Target: bacterial 3-isopropylmalate dehydratase

Target sequence: MSISNTIVVDGKVWKFGDDINTDFMAPSFSKGMEWEQAKKTILHIHEGFTEGVAEGDVIVAGANFGCGSSRQQAPANLKMLGIGCVVAESFGRIFFRNAVAIALPVMACPGISEAFNEGDDLQLDFEKSLVKNVTQGTEMQGALMPEDLLKIVRAGGVMAVLKEEAAA

Starting nanobody, numbered sequentially along the chain: QVQLVESGGGMVQPGGSLRLSCAASGFTFSKYRMSWVRRAPGKGPEWVSSIRYDGASKYYADSVKGRFTISRDNAKNTLYLQMNSLKPEDTALYYCAKGRGYFVFGFADWGQGTQVTVSS

Modelled complex:
Amino acid sequence: MSISNTIVVDGKVWKFGDDINTDFMAPSFSKGMEWEQAKKTILHIHEGFTEGVAEGDVIVAGANFGCGSSRQQAPANLKMLGIGCVVAESFGRIFFRNAVAIALPVMACPGISEAFNEGDDLQLDFEKSLVKNVTQGTEMQGALMPEDLLKIVRAGGVMAVLKEEAAA
Amino acid sequence: QVQLVESGGGMVQPGGSLRLSCAASGFTFSKYRMSWVRRAPGKGPEWVSSIRYDGASKYYADSVKGRFTISRDNAKNTLYLQMNSLKPEDTALYYCAKGRGYFVFGFADWGQGTQVTVSS
């Protein structure tokens, strides 16, 4: 059955602009806070984001998402919030690498900012890098995912999870 | 502490129908994708169906498409599976599972299961 090897993100879009730096994702003032308190600080420029975000929701952003100083906690915080994927016009190089390392799905997709509105439904096929705007009925092609990210994502597929649950 | 309790299983003849329920507690049900998984005798687990946290998207395995309908009631923290046109091949222990991360088909927690038996 090929469906266990298909990785699909399906969530609502939370939209951001250009130059969202890592300090917005992991503010220095939140260092040392408990997670329940710290999570309220993540991307606080978007009011209601952490209160409203649900498991599998997607960030759509403009250019240079994750720019600024290196913060290994930045992509980790997004993953802990349950973000299914970040799709942006472009990424800061270090942020992108750090996201891949922890299996936070990230995809560069030129034109994504114009293609999606806040609250639109986004579906993403990781193997094909095919992005659907379900709300508007459109599709677009994103950049192919790095092999390292695909290997990690595939290892976490349904059958691997089910085998781990059975072994336990 | 996540708790998932399945019910509604039983014995039916081929062509019959059953409705499974799963009562959920210990987490914010309305924020998580939910799934049904089944395990037939002597076989490994098989994904059956998934539904997005708000019910907007529903997914089915090819083997059940058109016959099974997944639904949820977020006000009652309950997941459902309507199973129609049942076949002997649908005989299995059916589990309710809480979603995990960005995978539509990933699971973090699952219940004890409810037995469905389809035979003449």

All structures and effects described here came from computational prediction, not measurement, and may not reflect real binding.

## Step 1: R100N+Y102S+A108G

The predicted effect of R100N+Y102S+A108G on affinity was beneficial. In CDR3, Y102 had rested against target G84, P105 and V153 and hydrogen-bonded to the A103 backbone. The smaller serine stayed against target G84 and bonded to the I83 backbone, while binder F103 gained target P105, perhaps using the vacated room. Positions 100 and 108 made little contact before or after. All three substitutions entered the reference, the best design so far.

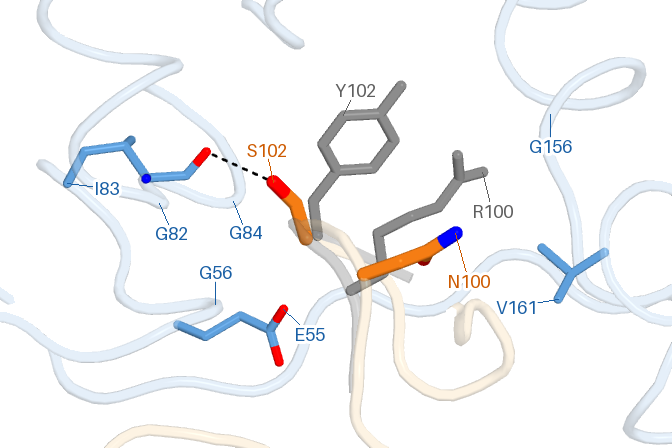
Y102S and R100N near target E55, I83 and G84, with old side chains gray, new ones orange and target residues blue. These views use one predicted model apiece and draw its polar contacts as dashes; the description keeps to bonds found in a majority of the models.

## Step 2: S102K+F105Y

Modelled engagement of the target by the S102K+F105Y variant waned. Lysine lay along target K79 and G82 to G84 but lacked serine's hydrogen bond to I83. Binder F105 had covered target I3, T6, V8 and V158, whereas the more polar tyrosine kept only I3. Either loss could have mattered, and the reference stood.

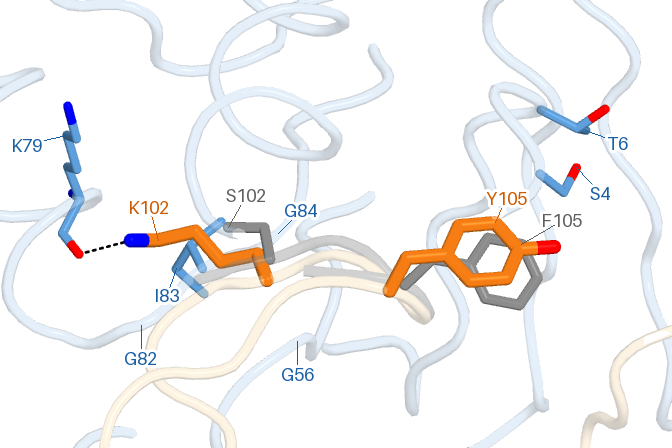
S102K and F105Y with target T6, K79, I83 and G84.

## Step 3: A56K+F105G

The computed binding outlook for A56K+F105G was positive. In CDR2, lysine formed a salt bridge with target D121 where alanine had made no lasting contact. Glycine gave up the hydrophobic contacts of the F105 ring, but binder S102 gained target P105 and a hydrogen bond to the G84 backbone, suggesting that CDR3 had resettled. Both substitutions joined the reference.

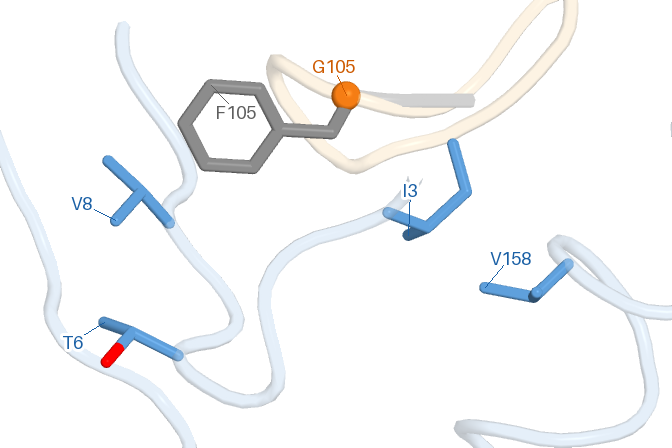
F105G with target I3, T6, V8 and V158.

## Step 4: K56N

The takeaway for K56N was that predicted binding deteriorated. Shorter and uncharged, asparagine lost the salt bridge to target D121, and binder R52 came away from target G11. This isolated change argued that the lysine had contributed to the previous gain, and K56 stayed.

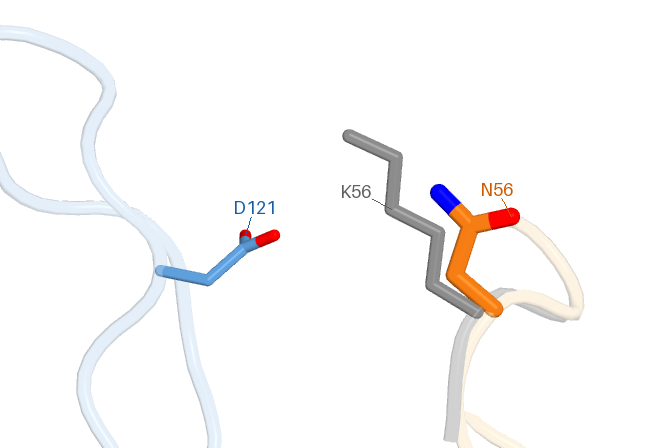
K56N beside target D121.

## Step 5: Y53I+S102L+F103V

The expected effect of Y53I+S102L+F103V on affinity was strongly detrimental. The variant could not be placed reliably, so its contacts were unknown. In the reference, Y53 hydrogen-bonded to target D57, S102 bonded to the target G84 backbone, and F103 sat in a hydrophobic patch. Losing the hydroxyls and shrinking F103 could each have hurt, and none of the substitutions was kept.

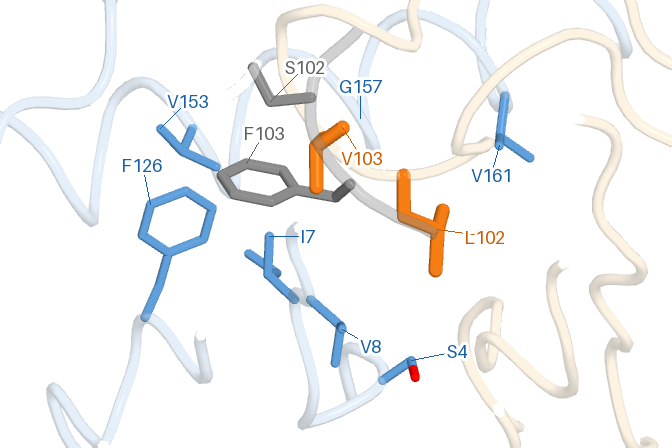
F103V and S102L with target I7, F126 and V153.

## Step 6: Y59L+S102Y

Predicted engagement by the Y59L+S102Y variant fell sharply, and no dependable binding mode emerged. In CDR2, Y59 had lain against target V8 and D10 and hydrogen-bonded to D10 and Q123, bonds a leucine side chain cannot make. Tyrosine at 102 had been accommodated in the starting design, so its bulk alone was an uncertain explanation. The reference was retained.

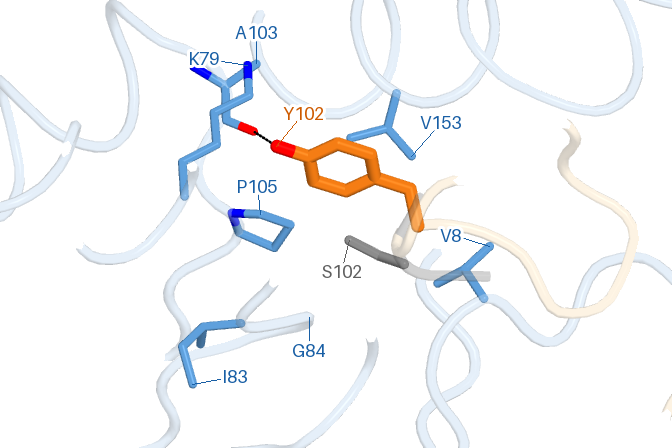
S102Y with target I83, G84, A103 and P105.

## Step 7: R52N+Y59L

For R52N+Y59L, the modelled binding outlook was very negative. The complex was too uncertain to interpret, but both original CDR2 residues had engaged target D10, with R52 forming salt bridges to it and to target D121. Removing the charge and the hydroxyl together probably left this acidic patch poorly matched. Neither substitution was adopted.

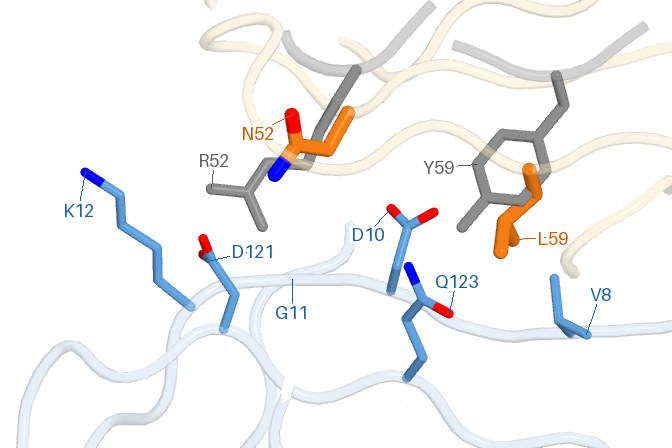
Y59L and R52N with target D10, D121 and Q123.

## Step 8: G108A

With G108A, computed binding deteriorated. Neither residue at this CDR3 position held on to the target, yet restoring alanine cost binder N100 its backbone hydrogen bond to target E55 and binder S102 its contacts with target G84. Glycine may have allowed a loop shape that seated those residues, and it remained in the reference.

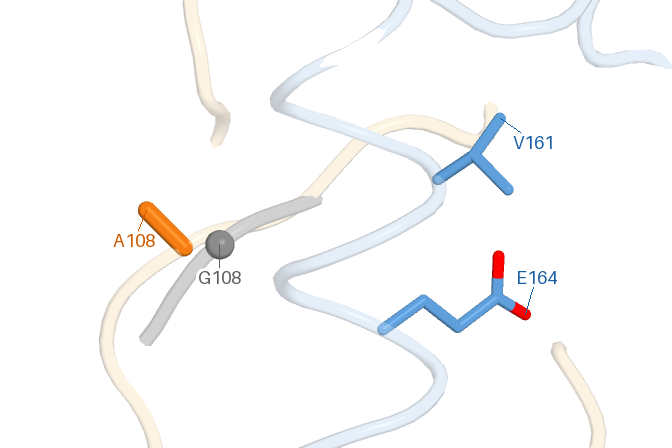
G108A with target V161 and E164.

## Step 9: S102R+F103P

The predicted effect of S102R+F103P on affinity was severely detrimental. Arginine only grazed target K79 in place of serine's contacts with G84 and P105, and proline kept none of phenylalanine's hydrophobic contacts. The binder shifted, and its Y59 lost the packing against target V8 and D10 and the bond to Q123. The variant was dropped.

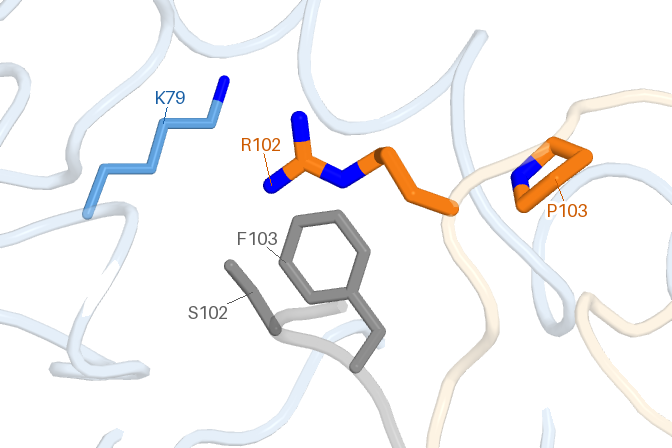
F103P and S102R near target K79, with the old binder laid onto the new pose.

## Step 10: G106D

Modelled engagement by the G106D variant intensified. Neither glycine nor aspartate at this CDR3 position made a persistent target contact. Elsewhere, framework W47 gained target T6 and binder F107 left target I3, an exchange that did not clearly explain the improvement. G106D was carried into the reference.

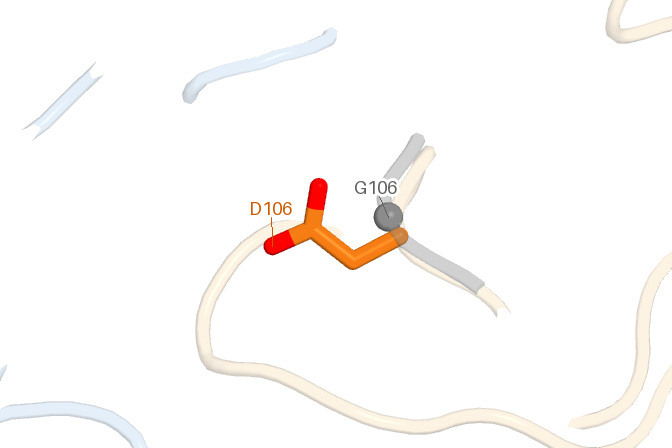
G106D, with no target residue close enough to be drawn.

## Step 11: K56A+Y59L+S102L

The expected binding outlook for K56A+Y59L+S102L was strongly negative. Alanine lost the salt bridge to target D121, L59 only brushed target D10 and Q123, and L102 kept target P105 but lost G84. Binder R33 switched its salt bridge from target E55 to D10. Each substitution had removed a polar interaction, so the cost may have been shared, and the reference stood.

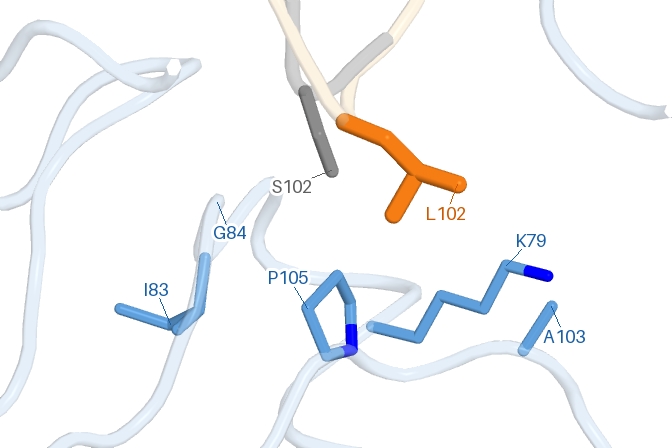
S102L with target I83, G84 and P105.

## Step 12: S57Q+G101P+S102T

The takeaway for S57Q+G101P+S102T was a steep decline in predicted binding, with no trustworthy placement on the target. Binder S57 had hydrogen-bonded to target D10, and the G101 backbone to target E55. Proline restricts the backbone and lacks an amide hydrogen, making it a plausible cause, although the larger replacements for the serines could also have interfered. All were discarded.

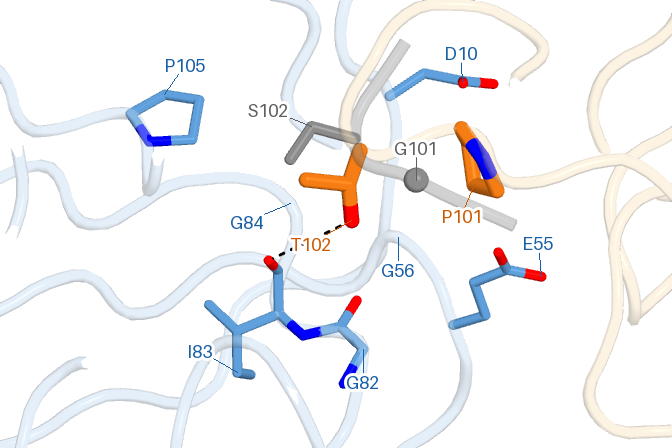
S102T and G101P with target E55, G84 and P105.

## Step 13: D54Y+G105E

The computed effect of D54Y+G105E on affinity was strongly detrimental. Glutamate added hydrogen bonds to target S4 and T6, while binder position 54 made no stable contact either way. However, binder K56 lost its salt bridge to target D121, and binder R52 and W47 lost packing against target D10 and T6, respectively. The new bonds apparently did not compensate, and the reference was unchanged.

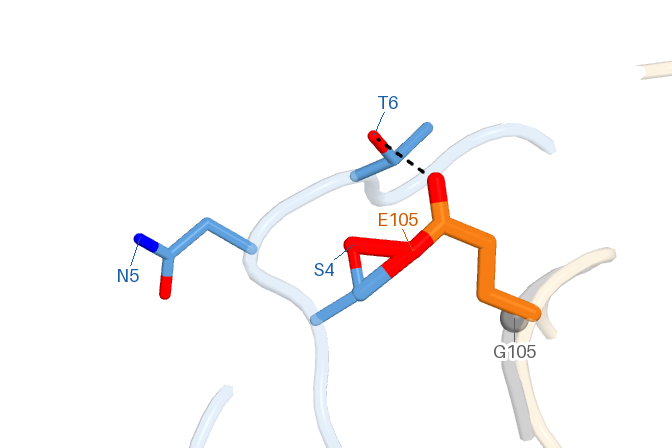
G105E with target S4, N5 and T6.

## Step 14: Y32N+G99L

Predicted engagement by the Y32N+G99L variant waned markedly. In CDR1, Y32 had leaned on target E55, which asparagine scarcely reached, and leucine in CDR3 found no partner. The binder moved, and target E55 lost both its salt bridge with binder R33 and its hydrogen bond with the N100 backbone. Disruption of this cluster probably explained the decline, and neither substitution was kept.

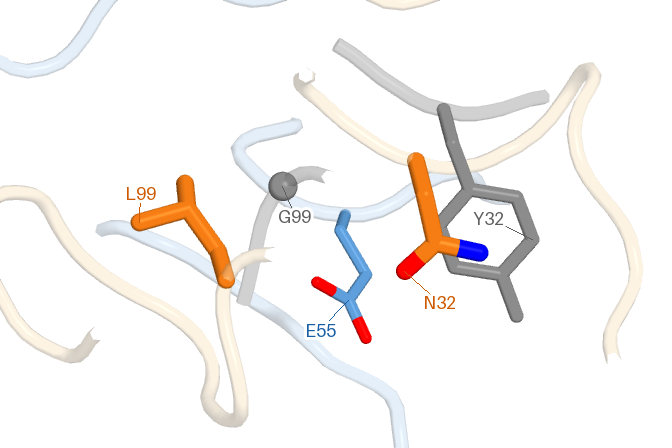
Y32N and G99L around target E55.

## Step 15: K31R+K56A+F107S

For K31R+K56A+F107S, the modelled binding outlook was very negative. Arginine preserved the contacts of K31 with target E51, A54 and E55, but alanine again gave up target D121. Binder position 107 had no lasting contact before or after, yet the pose changed and binder F103 slipped off target V9 and P105. That movement could not be assigned to one substitution, and the reference stayed.

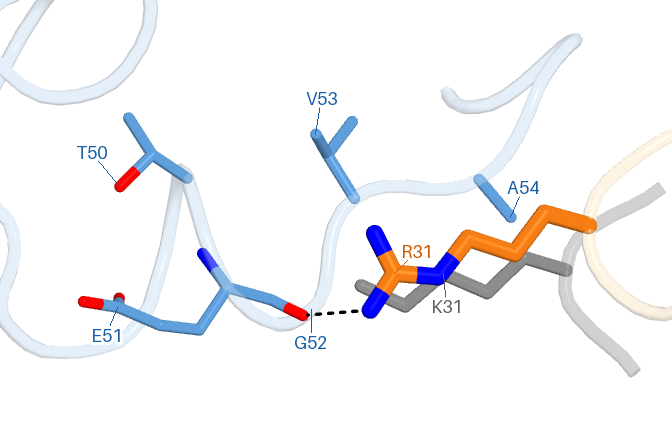
K31R with target E51, V53 and A54.

## Step 16: F103N

With F103N, expected binding deteriorated greatly. Phenylalanine had nestled among target I7, V9, P105, F126 and V153, while the small, polar asparagine retained only I7. Binder W47 also lost target T6. As a lone substitution, this was the clearest evidence that the patch favored a large hydrophobic side chain, and F103 was retained.

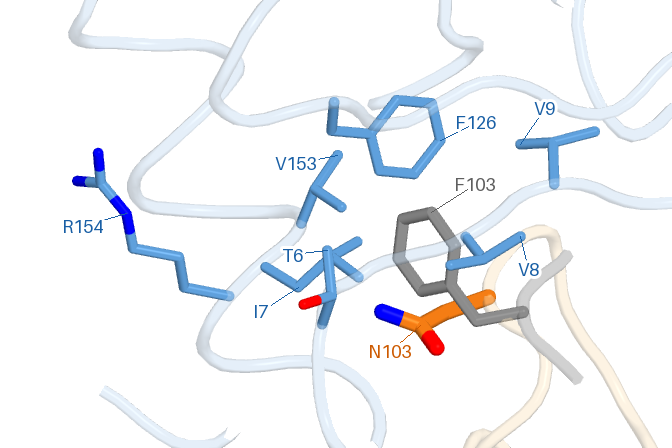
F103N with target I7, V9, F126 and V153.

## Step 17: K58G

Essentially no effect on affinity was predicted for K58G. Although its CDR2 neighbors S57 and Y59 both bonded to target D10, position 58 made no steady contact as lysine or glycine. Its side chain appeared dispensable, but without a gain the reference kept K58.

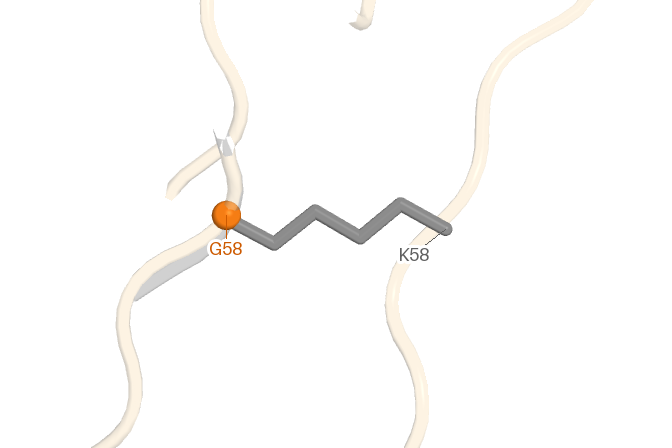
K58G, with no target residue near enough to be shown.

## Step 18: K31N+R52F+G101R

Computed engagement by the K31N+R52F+G101R variant dropped steeply, and its position on the target was unresolved. Phenylalanine could not replace the salt bridges of R52 to target D10 and D121. The other substitutions may have disturbed the backbone bonds from binder K31 and G101 to target E55. None was carried forward.

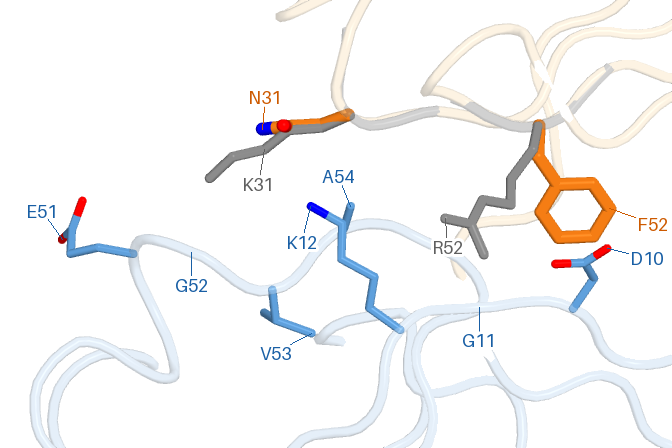
R52F and K31N with target D10, G11, E51 and A54, the variant laid onto the earlier design's pose.

## The resulting design and what the target favored

The best design overall carried A56K+R100N+Y102S+F105G+G106D+A108G. It was predicted to bind far better than the start, with a confidently modelled interface.

Final sequence: QVQLVESGGGMVQPGGSLRLSCAASGFTFSKYRMSWVRRAPGKGPEWVSSIRYDGKSKYYADSVKGRFTISRDNAKNTLYLQMNSLKPEDTALYYCAKGNGSFVGDFGDWGQGTQVTVSS

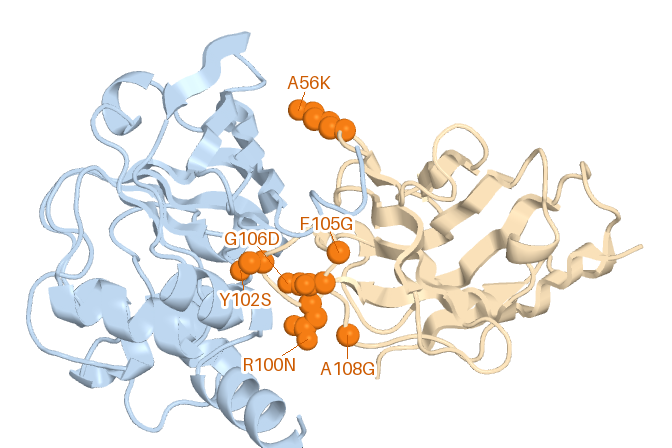
The whole final complex, with the target pale blue, the binder pale orange and side chains that differ from the start as orange spheres.

The predictions favored a large hydrophobic residue at binder position 103, where phenylalanine covered target I7, V9, P105, F126 and V153. Opposite the acidic target D10 and D121, they favored long, positive side chains at binder 52 and 56, supported by the hydroxyls of S57 and Y59. Target E55 was held by binder Y32, R33 and the backbones of K31, N100 and G101. Binder Y53 bonded to target D57, and binder V104 paired backbones with target V8.

Within CDR3, the preferred combination was a small hydrogen-bonding serine at 102, glycines at 101, 105 and 108, and aspartate at 106. Single substitutions supported K56, F103, D106 and G108, while the other preferences rested on grouped changes or contacts alone. The predictions argued against making binder 103 small or polar, stripping charge or hydroxyls from the contacting CDR2 residues, and adding bulk or proline where the binder met target E55.